Minibinder design against a Collinsella transcriptional regulator

The starting design is a helical minibinder of 76 residues that rests its second and third helices on a transcriptional regulator from Collinsella. The target sequence may be only one domain of that protein.

Target: MAFTETLKAVMDAKNLRSVDITSDEITAPYLSRLLKGKVKEPTWQKALVIINSLDMTVDEFCDLEAKLNAKHDSTTQDKEE

Starting design: SEEEEEEEIRELRREVRRLLRRMRKKFKKEGVPPEYLAMVDYFGERKLRRAKTAKELRDIIEDARDFEEFFERLMQ

Here is the predicted structure of the unmutated complex.
């Protein structure tokens, strides 16, 4: 779940908590399901609201997601001998 | 059959490409905030490249249509 991994990374880096993200659009139960991986991807509307709550642009969020995905691919190549 | 599934996926990819192109044209013409174009690029082109099943492609179409309806409501 690339979106959720990126979201968690930003929350960690900025010391953000769920209460900092919840709103009329993004309810606490919805966010809980998203962070647990029970929601695979948010709708486009919800994604935009969440990214704005992080004080990021969509371009910044997308760039971070791409970097995290590249690291995962590289890590799986590290093998014995 | 597997041939029918592969053909469906190909048709759905074409439908997604047409939908994204239409949305970009519409958003550019309307002079919308750049975040809406970024969403088309973020969810459109990147998700289309990653999608491997018909379900994933249908999900992209559904989300894009819902986002377009949200945009139309804002422009009233």
């Amino acid at each position: 779940m690339a979106f959720t991994e990126t979201l968690k990374a930003v929350m960690d880096a900025k010391n953000l908590r769920s209460v900092d993200i919840t709103s009329d659009e993004i309810t606490a139960p919805y966010l809980s399901r998203l962070l647990k991986g029970k929601v695979k991807e948010p709708t486009w509307q919800k994604a935009l609201v969440i990214i704005n709550s992080l004080d990021m642009t969509v371009d910044e969020f997308c760039d971070l997601e791409a970097k995290l995905n590249a690291k995962h691919d590289s890590t799986t190549q590290d093998k014995e001998e | 059959s597997e041939e029918e599934e592969e053909e469906e996926i190909r048709e759905l990819r074409r439908e997604v490409r047409r939908l994204l192109r239409r949305m970009r044209k519409k958003f550019k013409k309307e002079g919308v905030p750049p975040e809406y174009l970024a969403m088309v690029d973020y969810f459109g082109e990147r998700k289309l490249r990653r999608a491997k099943t018909a379900k994933e492609l249908r999900d992209i179409i559904e989300d894009a249509r819902d986002f377009e309806e949200f945009f139309e409501r804002l422009m009233q």

Binder helix 2 supplies most of the interface. E35, A38 and M39 gather around target V58, and M39 also reaches target W44 and L48. Y42 lies against target C62, and F43 against target W44 and A47. K47 and R50 form salt bridges with target E41 and E65, respectively. From binder helix 3, D63, A64 and F67 cover target W44, while F67 and F70 meet target Q45.

All structures and binding effects here are computed, not measured, and may be mistaken. Changes always refer to binder residues, and each trial is compared with the current lead, initially the starting design.

Trial 1. K47R + F67H ranks worse. The variant has no reliable modelled pose, so its contacts are unknown. Arginine keeps the charge that pairs with target E41, but histidine is smaller and more polar than the phenylalanine lying on target W44, Q45 and L48. Poorer hydrophobic cover is a plausible cause, though neither change is tested alone.

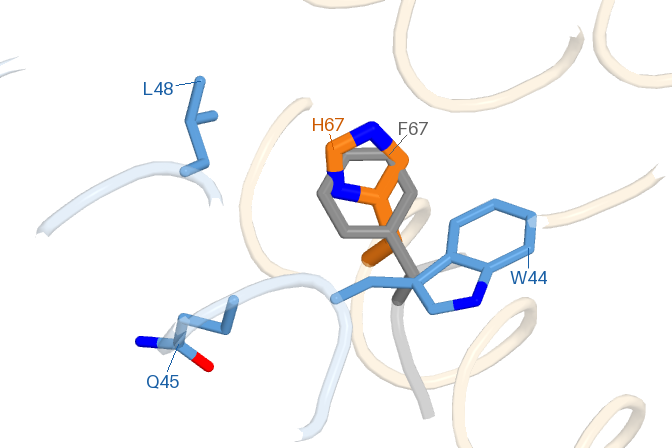
F67H beside target W44, Q45 and L48, with the old side chain in gray, the new one in orange and target residues in blue. These views use one predicted model apiece and draw its polar contacts as dashes; the text counts only contacts that most of the models share.

Trial 2. E35D + R50Q is predicted to be helpful and becomes the current lead. The shorter aspartate keeps the hydrogen bond to the backbone of target V58, adds one to target N52, and touches target L48 and T57. Binder Y36 now reaches target L48 too. Q50 gives up the salt bridge with target E65, so the closer fit around D35 is the likelier source of the gain.

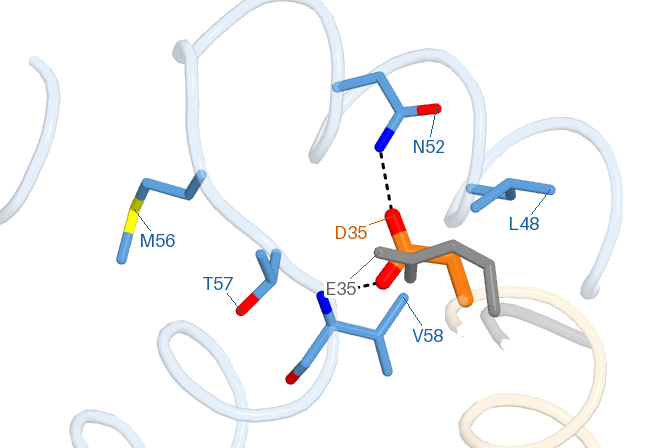
E35D with target L48, N52, M56, T57 and V58.

Trial 3. With D35E + G44L + R46K + F67I, predicted affinity is much lower. No dependable placement emerges. The changes undo the short aspartate, add bulk where binder G44 grazes target W44, alter the residue now paired with target E65, and remove the ring at binder position 67. Any of these could contribute.

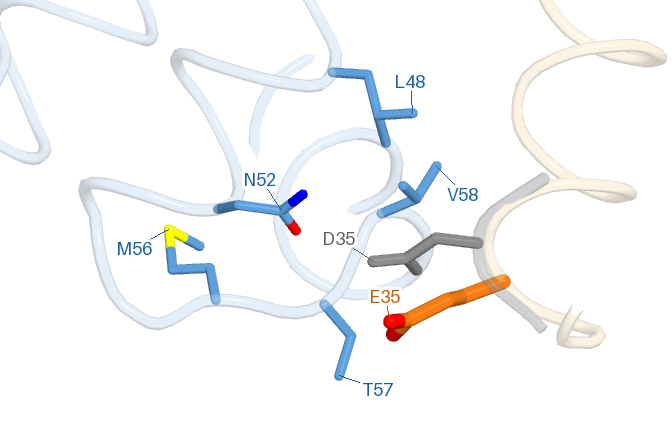
D35E with target L48, N52, M56, T57 and V58.

Trial 4. V40P + K47D + F70P + R73M is predicted to bind more weakly. D47 hydrogen bonds to target W44, but it puts a negative charge beside target E41, where lysine made a salt bridge. Both prolines fall in binder helices and may strain them, although their contacts persist. Binder M23 gains contact with target W44 and binder D63 with target T43, evidently without making up the loss.

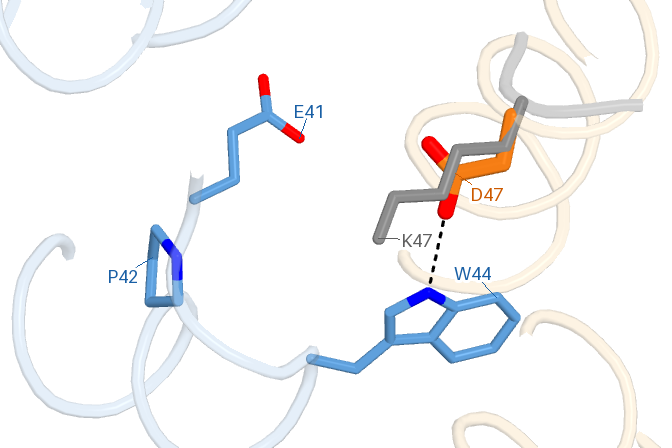
K47D near target E41, P42 and W44.

Trial 5. D35E + Y36E + K47R + I60L ranks far worse. The model cannot place this variant with confidence. Y36E swaps a ring resting on target L48 for a charged group, a poor match for leucine, and D35E again lengthens the side chain that reaches target N52. These are reasonable suspects, but the other changes cannot be cleared.

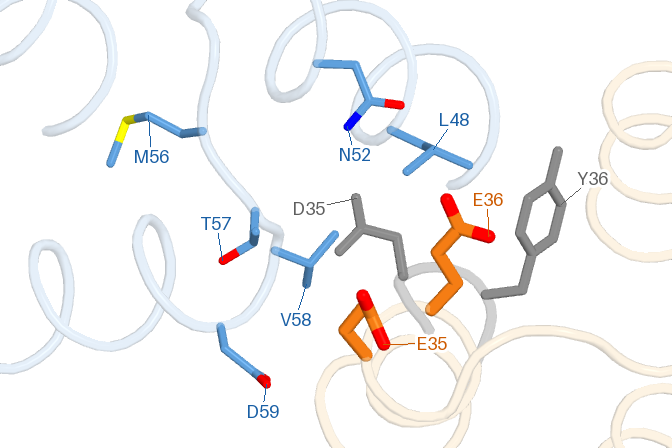
D35E + Y36E laid onto the earlier design's pose, with target L48, N52, T57, V58 and D59.

Trial 6. Y42E + K47Q is predicted to bind much more tightly and takes over as the current lead. Q47 replaces the salt bridge with hydrogen bonds to both target E41 and W44, as an amide can donate and accept at once. Binder D63 also picks up target T43. E42 still touches target C62, but leaves target V58 and sits near the like charges of target D59 and D63. The glutamine therefore probably drives the gain, though the pair is not separated.

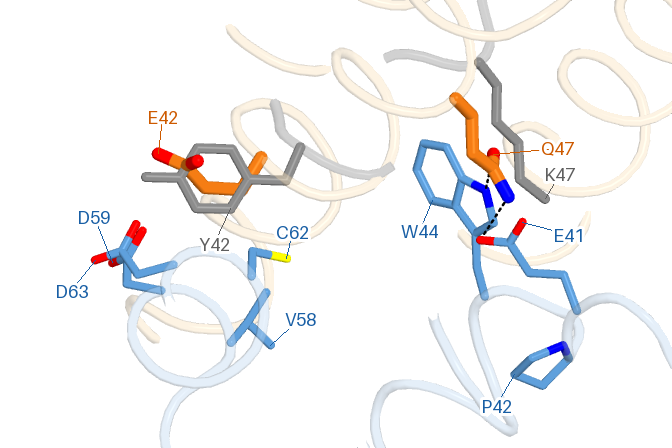
Y42E + K47Q with target E41, W44, V58, D59, C62 and D63.

Trial 7. F43M + I60Q + A64L + F67E is predicted to be very harmful. Its pose is uncertain. In the current lead, binder F43 sits among target F3, E41, W44, A47 and C62, and flexible methionine may fill that space less well. F67E also brings charge to target W44 and L48, while A64L could crowd the same tryptophan.

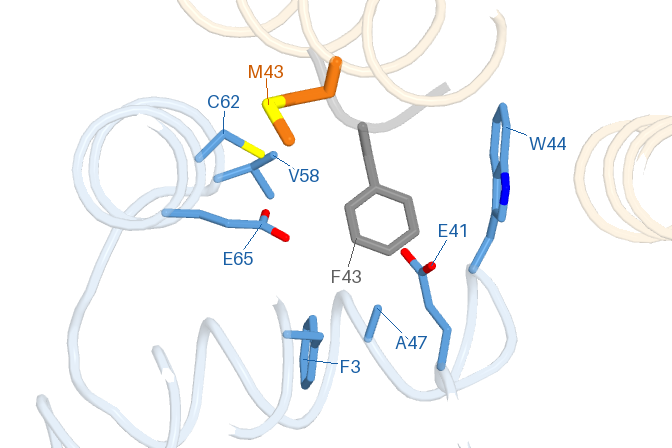
F43M laid onto the earlier design's pose, among target F3, E41, W44, A47 and C62.

Trial 8. Y36W + M39L is inferior by the score. W36 touches target L48 just as tyrosine did. L39 keeps target W44 but loses L48 and V58, suggesting that branched leucine lacks the reach of methionine across this hydrophobic patch. A new salt bridge between binder E56 and target K40 does not rescue the variant.

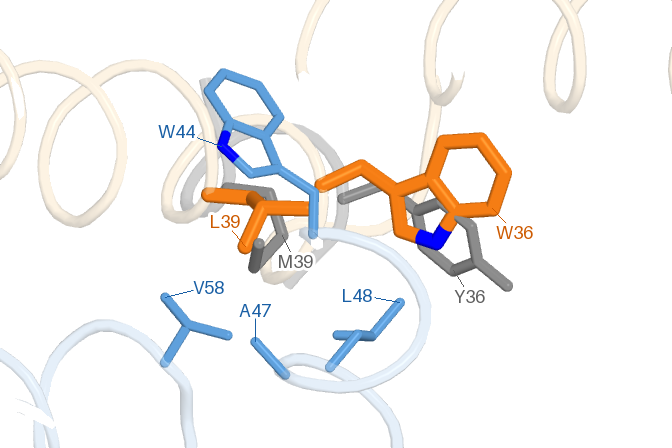
M39L + Y36W against target W44, A47, L48 and V58.

Trial 9. F43G + Q50N lowers predicted affinity sharply. No trustworthy complex is found. Binder Q50 only brushes target N69, so shortening it probably matters little. Glycine, however, removes the whole ring from between target F3, W44 and A47 and can loosen a helix, making F43G the likelier cause.

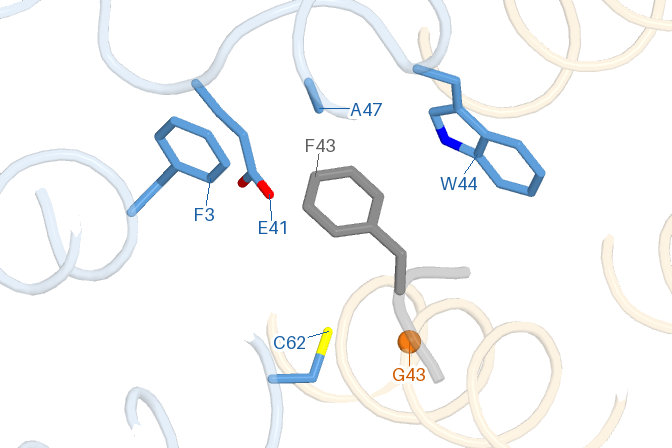
F43G laid onto the earlier design's pose, with target F3, E41, W44, A47 and C62.

Trial 10. D35S + Y36K + E42S + F43T ranks much worse. The binder again lacks a settled pose. Threonine is probably too small for the space F43 fills, serine may not reproduce the hydrogen bonds of D35, and lysine brings charge toward target L48. Any relief from removing the acid near target D59 appears to be outweighed.

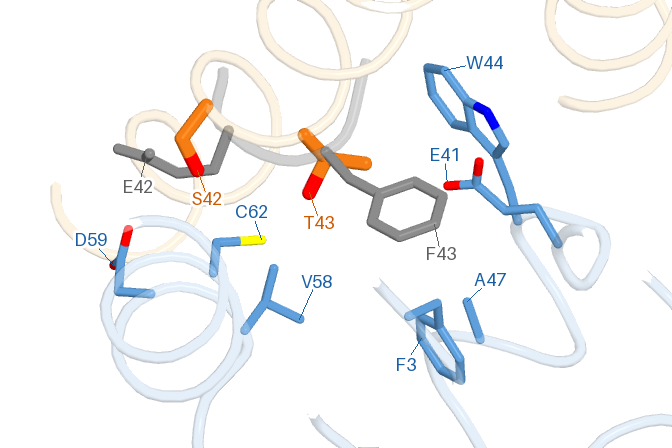
F43T + E42S laid onto the earlier design's pose, near target F3, W44, A47, D59 and C62.

Trial 11. I60Q + D63E is predicted to bind far more weakly. The new contacts cannot be read reliably, and the old ones explain little. Binder D63 lies on target T43 and W44, where a longer side chain might fit poorly. Binder I60 has no lasting target contact, so a polar replacement may act through the binder's own packing.

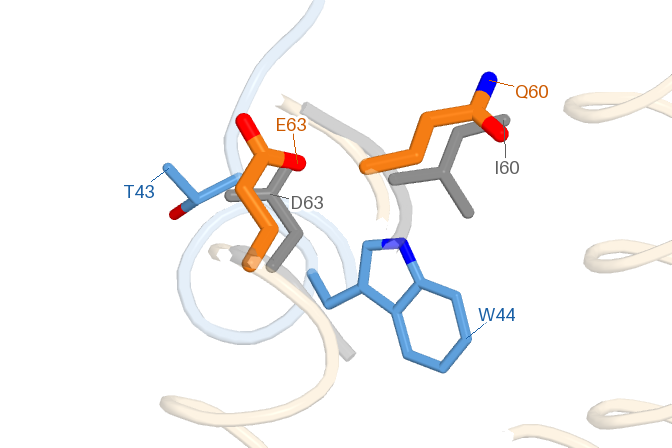
D63E + I60Q laid onto the earlier design's pose, beside target T43 and W44.

Trial 12. E42Y + A64G + E69K + F70A is superior by the score and is carried forward. The restored tyrosine lies across target V58, F61, C62 and E65, hydrogen bonds to E65, and removes the like charge near target D59 and D63. G64 only skims target W44, which binder M23 now touches. A70 still meets target Q45, and K69 stays clear of the target. Binder F43 trades target C62 for P42, and binder R46 loses its salt bridge with target E65. The tyrosine offers the clearest explanation, but is not isolated.

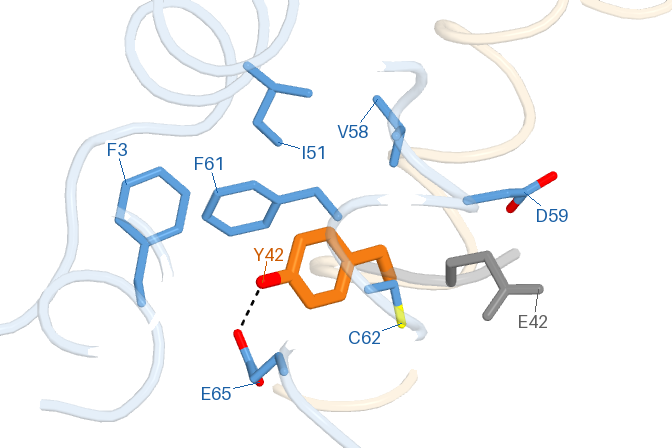
E42Y with target V58, D59, F61, C62 and E65.

Trial 13. V40A + F43Y is predicted to be strongly harmful. Binder position 40 remains at the fringe of target W44. The new hydroxyl of Y43 hydrogen bonds to the backbone of target P42, and binder R46 regains target E65. However, binder Y42 loses target V58, F61 and its hydrogen bond to E65. Accommodating the hydroxyl may shift the helix at the neighbouring ring's expense.

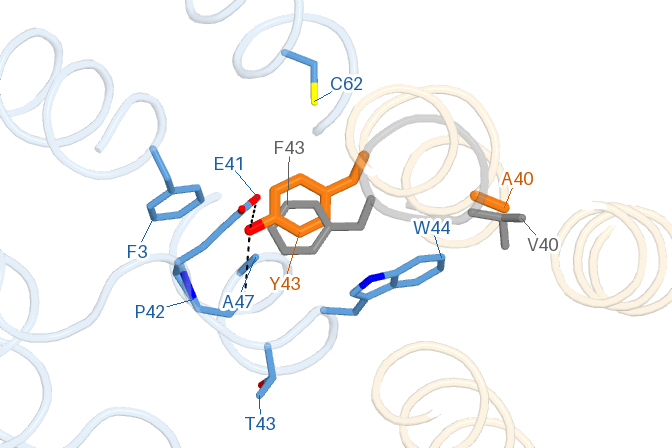
F43Y + V40A with target F3, E41, P42, W44 and A47.

Trial 14. G44K ranks far worse. The lysine lies against target W44, which glycine hardly reached, and binder F43 regains target C62. Yet binder M39 loses target L48, and binder Y42 loses target V58 and F61. This single change suggests that a long side chain here props helix 2 away from its hydrophobic contacts.

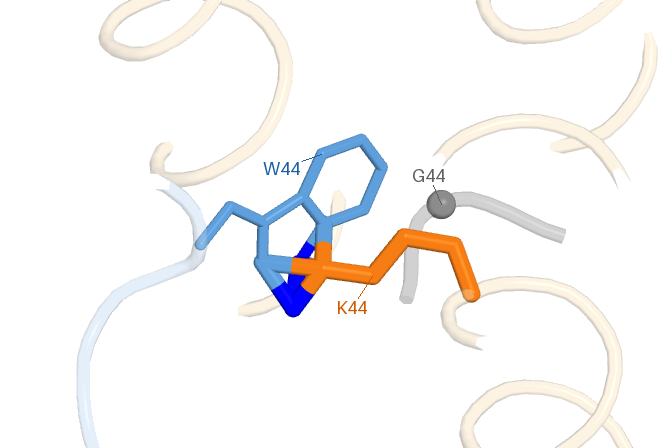
G44K beside target W44.

Trial 15. K28R raises predicted affinity and gives the new current lead. The position lies in binder helix 1, and neither lysine nor arginine holds a contact with the target. The charge is unchanged, and the contacts do not explain the gain.

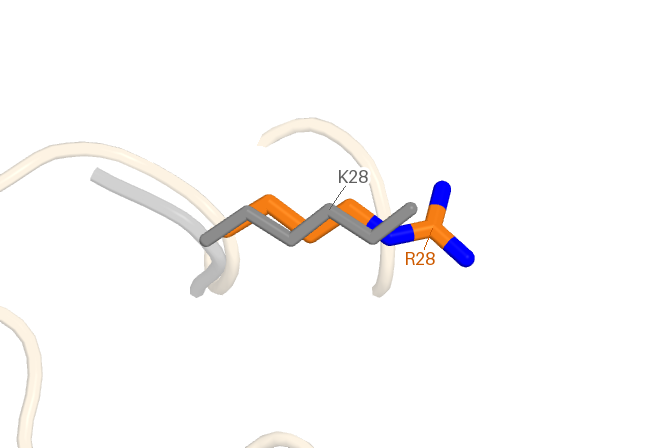
K28R, with no target residue close enough to draw.

Trial 16. R46K + D63E is predicted to be harmful. K46 forms salt bridges with target E41 and E65, whereas arginine in the current lead pairs only with E41. Binder E63 still lies on target T43 and W44, but hydrogen bonds to the side chain of W44 instead of its backbone. The lost backbone bond may be the cost, and the added salt bridge does not bring a net gain.

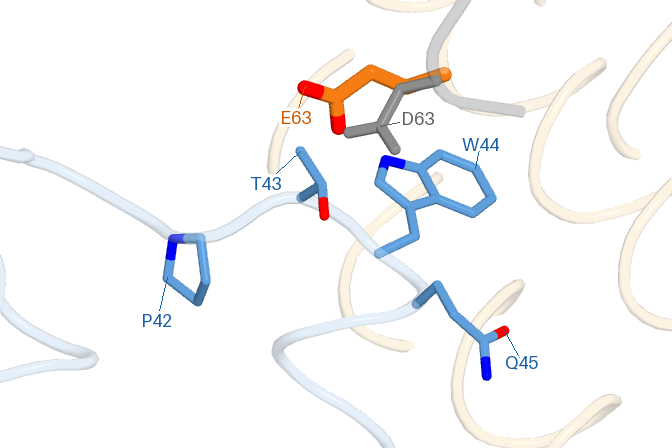
D63E with target P42, T43, W44 and Q45.

Trial 17. F43W is predicted to bind much more weakly. The larger ring reaches target F61 but leaves target E41. Binder Y42 loses target V58, F61 and its hydrogen bond to E65, while binder D35 comes near the like charge of target D59. Tryptophan appears too bulky to fit without displacing its neighbours.

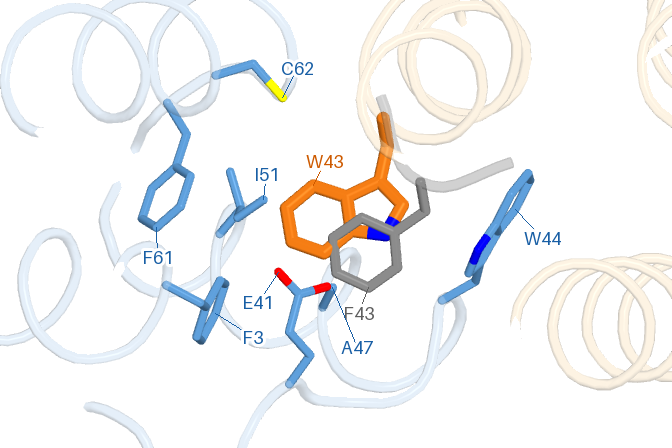
F43W among target F3, E41, W44, A47, F61 and C62.

The best design overall comes from trial 15. It ranks far better than the start and has a confidently predicted interface. It carries K28R + E35D + K47Q + R50Q + A64G + E69K + F70A, with position 42 back at its original tyrosine.

Final design: SEEEEEEEIRELRREVRRLLRRMRKKFRKEGVPPDYLAMVDYFGERQLRQAKTAKELRDIIEDGRDFEKAFERLMQ

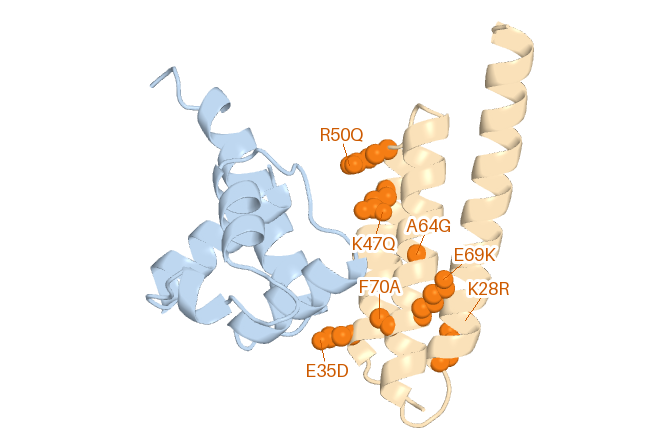
The whole final complex, with the target in pale blue, the binder in pale orange and side chains that differ from the start as orange spheres.

The predictions favor a binder that surrounds target W44 and covers the hydrophobic surface running through target L48, V58 and F61. On binder helix 2, they favor phenylalanine at 43, flanked by a far-reaching methionine at 39 and a tyrosine at 42 that also hydrogen bonds to target E65. Binder Y36 and F67 add aromatic cover over target L48, and binder L20, M23 and F67 close around target W44.

At the edges, the favored designs have well-placed polar groups. Aspartate at binder 35 bonds to target N52 and the V58 backbone, glutamine at binder 47 to target E41 and W44, and aspartate at binder 63 to the target W44 backbone. Binder R46 pairs with target E41. These preferences are less certain, since they come from combined changes.

The clearest things to avoid are tryptophan at binder 43 and lysine in place of binder G44, each predicted to be very harmful on its own. Every other variant that replaces F43 also ranks far worse, as does every one that replaces D35, and none that replaces F67 improves. The predictions also argue for caution with acids near target E41 or D59, prolines within the binder's helices, and new contacts gained by displacing binder M39 or Y42.